The target is a QLRG-family DNA packaging protein from Weissella, possibly a single domain of it: MTDEVYSDILKLVKQNLRIVFNDEDDILKTMIQSADRTVRHAVGTQESFFVDNPSYVLAILKLTANDYLNRSATTDVNLYKTPTGYNDLILEMKADYMVWEQNNGTITEVR

The starting design is a 78-residue minibinder: SMKRLITFIKLYKILMRFMKKSPKHKKEVKKAQKEFKKVMKEIRKEMKKNGGKLTRKEFKKFRKSLAKILAEMLRVLN

Structure prediction before any mutation:
């Protein structure tokens, strides 16, 4: 993820959550990075699939917002709920990745 | 840049698809469509004035306008 894409995602997350201050930007960055790894592990390994990919950006936005709202800095009960529409985005990206790989990436034979 | 602006436009299209899955969001759909159409008309107008280009300042302005629409749509789906 480039710094410019990171900046856009951070701004969108903060606007979505109505965050006006910058004091949590380091925590948000960590959550965005964690969401990035989670999405990539679920979809595929080739970086170029994710360049200019709106479904990837939206999946990160949904995971980050969910983790922020459910961040447990205390011993309170954690809410284990996937964000609405996240699984649909992942399934669609998995299917898109398979088609994209045939046309633009290295085709990997599955045994 | 133009790629980042196009990404925001594509985000709108995905979120609109999700919002349309439920008829309970009809008012929010119409509001988002109205605001998106206004932003797109303004983009086309400025590109005509600038010979098919946008300035760096205009790219930032339009991304901000789209981000406001996207944030409201994300809250509707939350």
């Amino acid at each position: 993820m480039t710094d410019e894409v990171y900046s856009d995602i951070l701004k969108l997350v903060k606007q979505n959550l109505r965050i006006v201050f910058n004091d949590e930007d380091d925590i948000l960055k960590t959550m965005i990075q964690s969401a990035d790894r989670t999405v990539r592990h679920a979809v595929g390994t080739q970086e170029s699939f994710f360049v200019d990919n709106p479904s990837y950006v939206l999946a990160i936005l949904k995971l980050t917002a969910n983790d922020y709202l459910n961040r447990s800095a205390t011993t309170d009960v954690n809410l284990y709920k996937t964000p609405t529409g996240y699984n649909d985005l992942i399934l669609e990206m998995k299917a898109d990745y398979m088609v994209w790989e045939q046309n633009n990436g290295t085709i990997t034979e599955v045994r | 840049s133009m790629k980042r602006l196009i990404t925001f436009i594509k985000l709108y299209k995905i979120l609109m698809r999700f919002m349309k899955k439920s008829p309970k969001h009809k008012k929010e759909v119409k509001k988002a469509q109205k605001e998106f159409k206004k932003v797109m008309k303004e983009i086309r107008k400025e590109m005509k004035k600038n010979g098919g280009k946008l300035t760096r300042k205009e790219f930032k302005k339009f991304r901000k306008s789209l981000a406001k629409i996207l944030a409201e749509m994300l809250r509707v789906l939350n």

The site is mostly helical. One stretch of the target presents E4, D8, K11, L12, Q15 and N16, followed by R18 in a loop. Another runs from loop residue D52 through P54, V57, L58 and K62, with D88, L89 and E92 farther along. The binder's first helix lies across D8, L12 and the P54–L58 patch, while its third covers L12 to R18.

All structures and binding effects here are computed and await experimental testing. Each candidate makes one or two substitutions in the baseline, the best design so far.

## Candidate 1: position 17

Versus the baseline, R to G at position 17 is predicted to bind far worse. The binder's R17, in helix 1, forms a salt bridge with the target's E92, and with glycine the complex cannot be modelled reliably. Lost charge pairing and a less stable helix are both plausible causes.

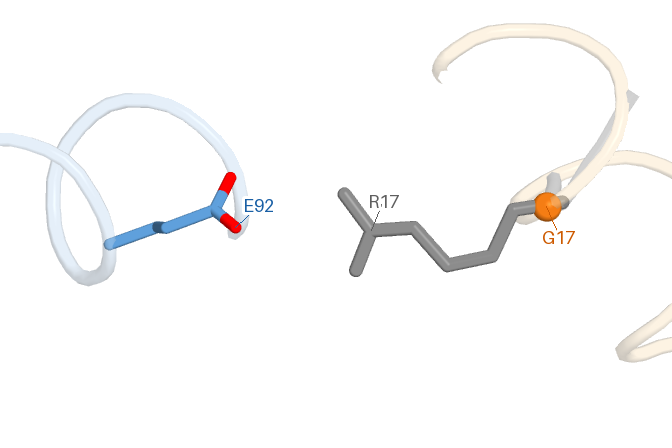
R to G at position 17 near the target's E92, with the old side chain in gray, the new in orange and target residues in blue. These views use one predicted model apiece and draw its polar contacts as dashes; the text follows the consensus of the predictions, so the two can differ.

## Candidate 2: position 7

For T to V at position 7, the predicted effect on binding is favorable. Threonine in helix 1 only grazes the target's D52 and P54, whereas valine rests against D52. Replacing a hydroxyl with a methyl keeps the branched shape and probably suits close packing. V7 joins the baseline.

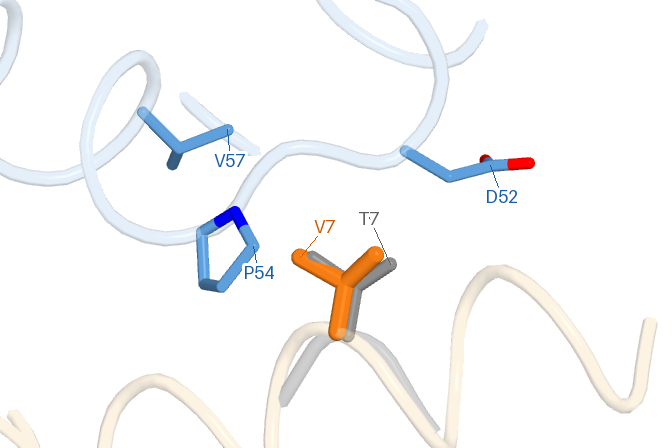
T to V at position 7, with the target's D52, P54 and V57.

## Candidate 3: position 67

The substitution of A to Y at position 67 lowers predicted affinity. Alanine in helix 3 sits lightly by the target's L12 and Q15. Tyrosine hydrogen-bonds to D8 and lies against K11 and L12, but the binder's F8 loses its contact with L12. The added bulk may disrupt more useful packing than it supplies.

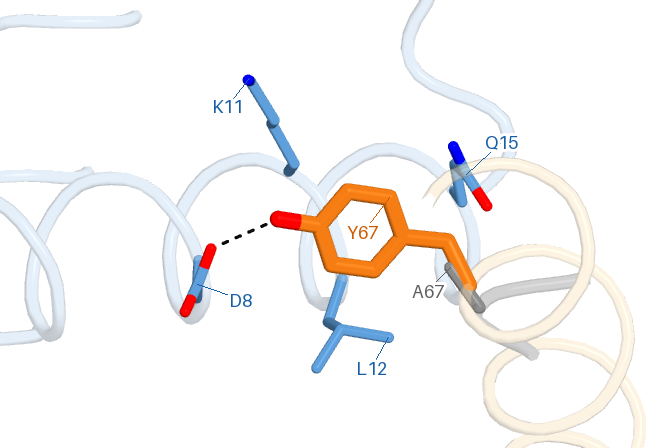
A to Y at position 67, with the target's D8, K11, L12 and Q15.

## Candidate 4: position 11

Compared with the baseline, L to I at position 11 is expected to bind far better. Both side chains meet the target's P54, V57 and L58 from helix 1, and the binder's V7 now reaches P54 too. So large a gain from so similar a set of contacts may reflect a closer fit of isoleucine's branching to this hydrophobic patch. I11 is carried forward.

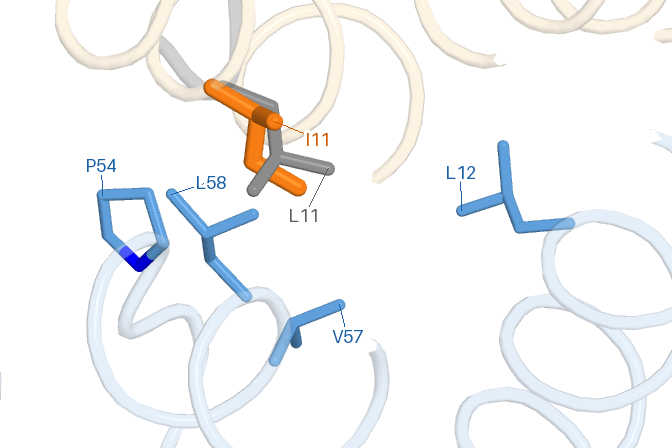
L to I at position 11, with the target's L12, P54, V57 and L58.

## Candidate 5: position 11

The computed verdict on I to Y at position 11 is strongly unfavorable. Tyrosine keeps isoleucine's partners and adds the target's L12, and the binder's R4 gains a salt bridge with E4. However, the binder's K3 leaves D52, and V7 leaves both D52 and P54. The ring seems too large to let the start of helix 1 settle.

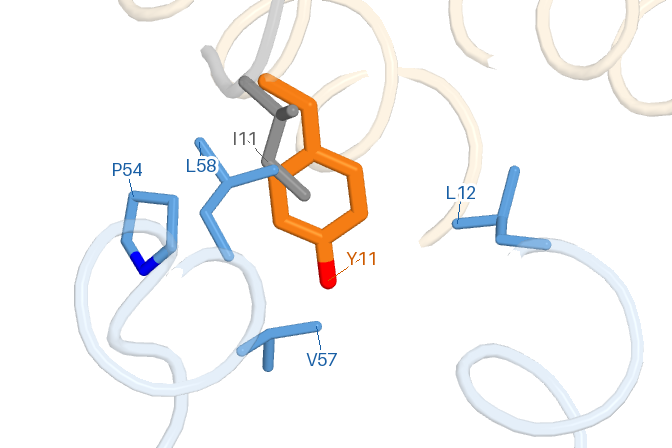
I to Y at position 11, with the target's L12, P54, V57 and L58.

## Candidate 6: position 3

Changing K to I at position 3 weakens modelled binding. Either residue lies against the target's D52, so the contacts do not explain the loss. Lysine's positive charge may suit that acidic neighbor even without a salt bridge.

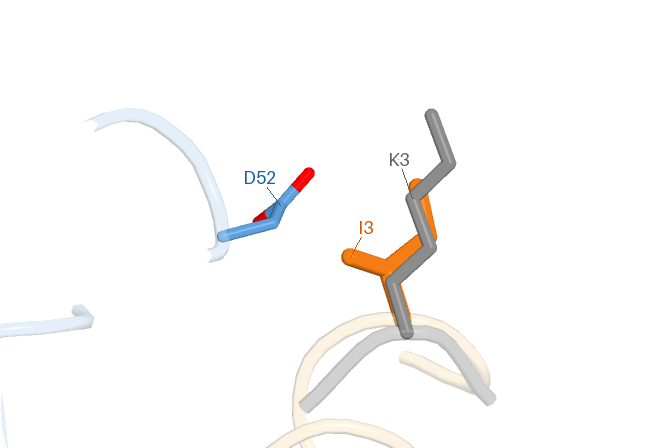
K to I at position 3, with the target's D52.

## Candidate 7: position 7

Against the baseline, V to K at position 7 is predicted to bind far worse. Valine nestles against the target's D52 and P54, while lysine yields no dependable binding arrangement. Despite the nearby aspartate, this spot appears to prefer a compact nonpolar group to a long charged one.

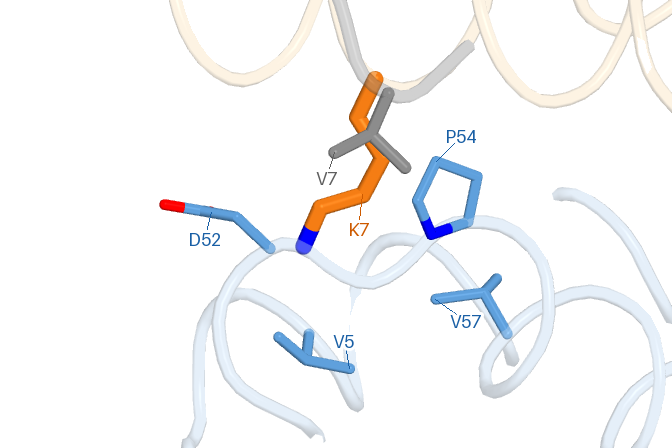
V to K at position 7, with the target's V5, D52, P54 and V57.

## Candidate 8: position 74

For L to V at position 74, the prediction is neutral. Leucine in helix 3 contacts the target's N16 and K62, and the shorter valine retains only N16. A new backbone hydrogen bond from the binder's A71 to N16 may compensate. The baseline keeps L74.

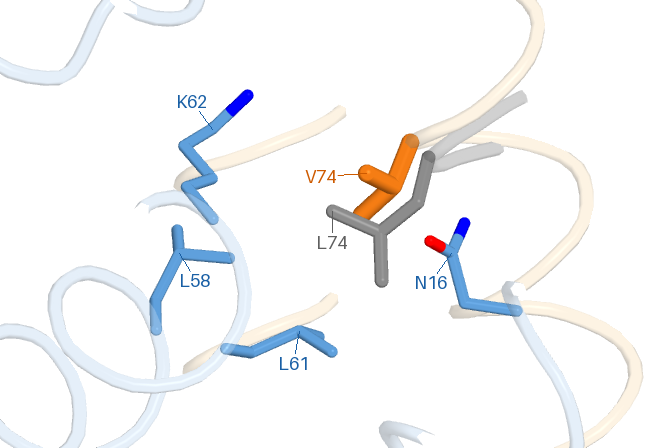
L to V at position 74, with the target's N16, L58, L61 and K62.

## Candidate 9: position 8

The substitution of F to N at position 8 sharply reduces predicted affinity. Phenylalanine in helix 1 covers the target's D8 and L12, but asparagine only brushes L12, and the binder's L70 loses L12 as well. The ring likely organizes a hydrophobic cluster joining both binder helices to that leucine.

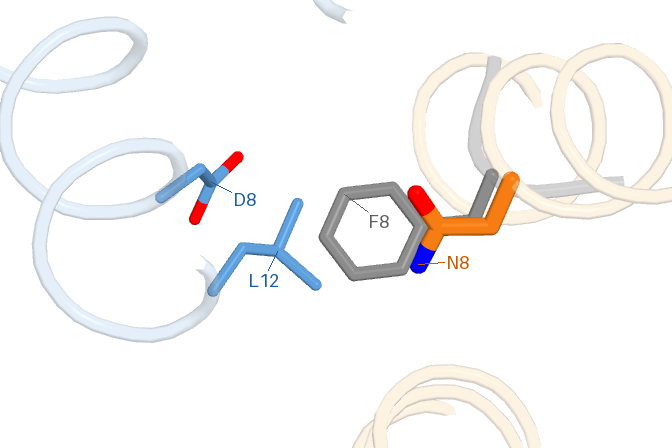
F to N at position 8, with the target's D8 and L12.

## Candidate 10: positions 67 and 78

Versus the baseline, A to G at position 67 with N to Q at position 78 is predicted to bind better. Glycine, like alanine, makes only faint contact with the target's L12 and Q15. At the binder's tail, residue 78 trades a glancing contact with N16 for one with the target's L69. These contacts do not account for the gain, and neither substitution can be credited alone. Both enter the baseline.

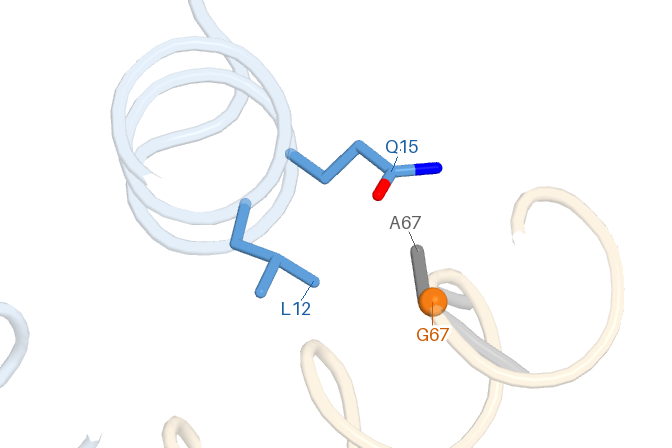
A to G at position 67, with the target's L12 and Q15.

## Candidate 11: positions 17 and 67

For R to A at position 17 with G to E at position 67, the computed effect is strongly unfavorable. Alanine gives up the salt bridge with the target's E92. Glutamate contacts L12 and hydrogen-bonds to Q15, but brings negative charge close to D8. The binder's R63 loses its salt bridge with D8, though R75 gains contact with N16. Either substitution could be responsible, since earlier departures from R17 and from a small residue at 67 also fare poorly.

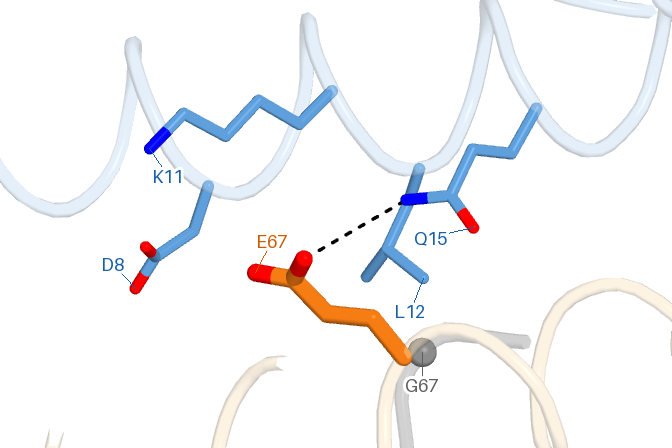
G to E at position 67, with the target's D8, K11, L12 and Q15.

## Candidate 12: positions 8 and 70

Combining F to E at position 8 with L to V at position 70 severely compromises predicted affinity. The binder's F8 lies against the target's D8 and L12, and L70 against L12, but neither replacement holds a lasting contact. This fits the result with asparagine at 8, although valine's share of the loss is unknown.

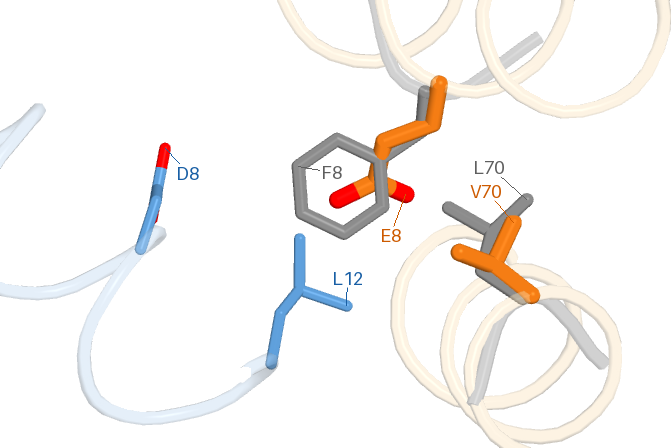
F to E at position 8 and L to V at position 70, with the target's D8 and L12.

## Candidate 13: position 18

Relative to the baseline, F to E at position 18 is expected to bind better. Phenylalanine in helix 1 rests on the target's G85 and L89, whereas glutamate forms a salt bridge with K62. The binder's far end also engages: A71 meets N16, Q78 hydrogen-bonds to N16, and L77 makes a backbone hydrogen bond with T84. Together these apparently outweigh the lost ring, and E18 is kept.

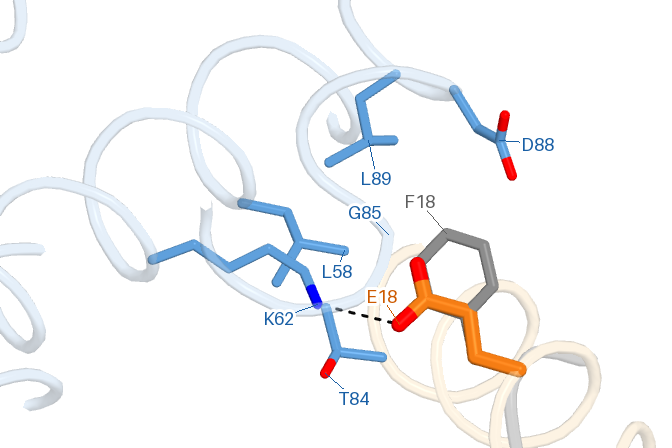
F to E at position 18, with the target's L58, K62, T84, G85, D88 and L89.

## Candidate 14: positions 72 and 77

The modelled effect of E to L at position 72 with L to I at position 77 is neutral. Residue 72 loses its salt bridge with the target's R18, and residue 77 exchanges its backbone hydrogen bond with T84 for packing there. Both helix 3 positions may be tolerant, or their effects may cancel. The baseline stands.

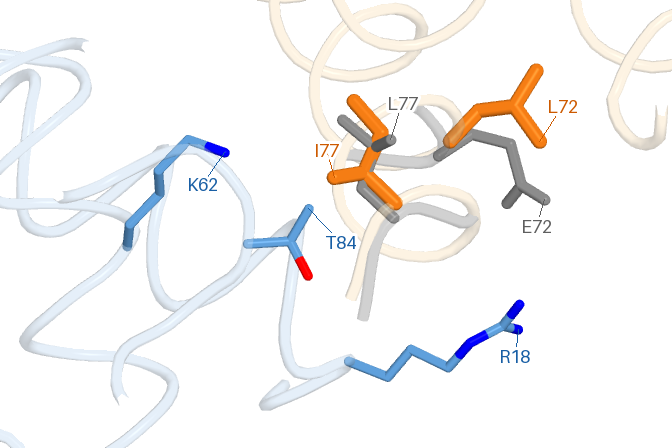
E to L at position 72 and L to I at position 77, with the target's R18, K62 and T84.

## Candidate 15: position 77

The substitution of L to D at position 77 leaves predicted affinity about the same. Aspartate lies against the target's T84 in place of the backbone hydrogen bond. The binder's L74 gains L61 and Q78 gains L69, while E72 loses R18. Position 77 seems fairly indifferent to side-chain chemistry, and the baseline retains leucine.

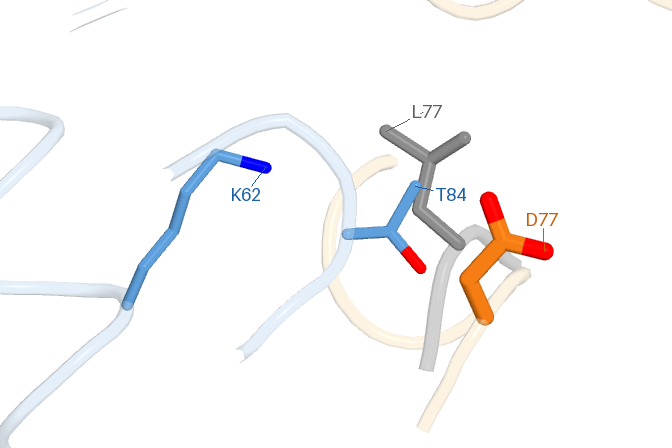
L to D at position 77, with the target's K62 and T84.

## Candidate 16: positions 15 and 63

Versus the baseline, L to T at position 15 with R to D at position 63 is predicted to bind far worse. Threonine in helix 1 scarcely reaches the target's L58, which leucine covers, and aspartate in helix 3 forfeits arginine's salt bridge with D8. The binder's R4 gains packing against D8, but the E72–R18 and Q78–N16 links disappear. Lost hydrophobic cover and charge reversal could each contribute.

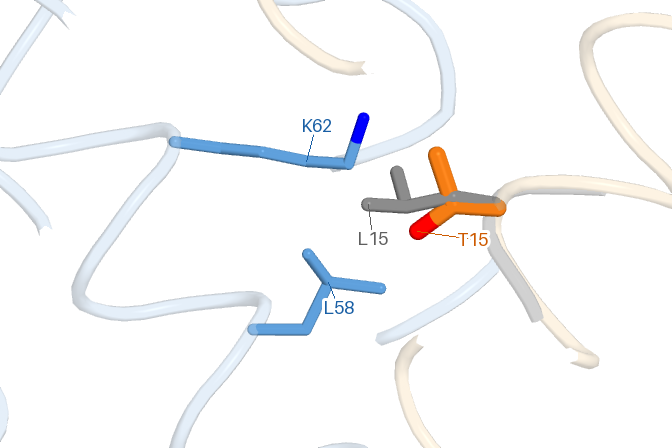
L to T at position 15, with the target's L58 and K62.

## Candidate 17: position 14

For I to Q at position 14, the computed call is neutral. Isoleucine in helix 1 contacts the target's P54 and L58, while glutamine keeps L58 and trades P54 for L89. Its methylene groups probably supply enough packing. I14 stays.

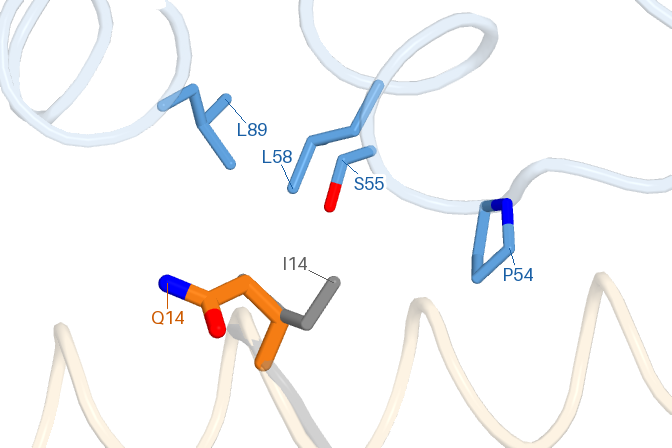
I to Q at position 14, with the target's P54, S55, L58 and L89.

## What the target wants

The best design is candidate 13, carrying V7, I11, E18, G67 and Q78. It has a confidently modelled interface and is predicted to bind far better than the start: SMKRLIVFIKIYKILMREMKKSPKHKKEVKKAQKEFKKVMKEIRKEMKKNGGKLTRKEFKKFRKSLGKILAEMLRVLQ

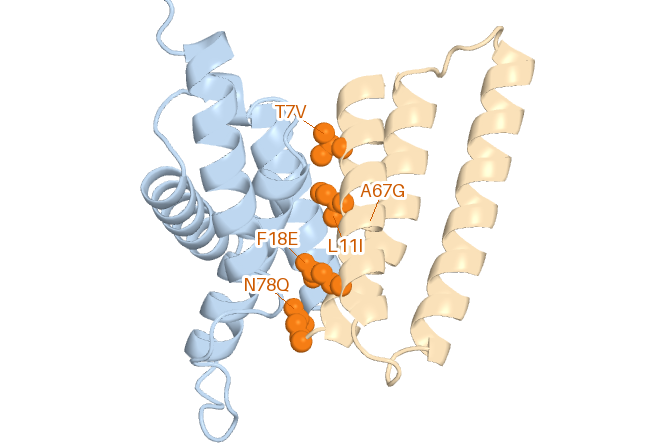
The final complex, with the target in pale blue, the binder in pale orange and side chains that differ from the start as orange spheres.

The predictions favor a closely fitted nonpolar face on the binder's first helix: valine at 7 against the target's D52 and P54, isoleucine at 11 on P54, V57 and L58, and phenylalanine at 8 over L12. Leucines at 15 and 70 are worth retaining, though each is tested only in a pair.

Around that face, they favor lysine at 3 beside the target's D52 and glutamate at 18 opposite K62. Arginines at 17 and 63 are also prudent to keep, although R17's bridge to E92 is absent from the final model and R63, which pairs with D8, is never changed alone. Position 67 does best small, with glycine's gain inseparable from that of Q78. Positions 14, 74 and 77, and possibly 72, accept the alternatives tried.

The models argue against tyrosine at 11 or 67, lysine at 7, polar residues at 8, glycine at 17 and, more tentatively, acidic groups near the target's D8. A substitution that adds contacts can still lower predicted affinity when its neighbors lose theirs.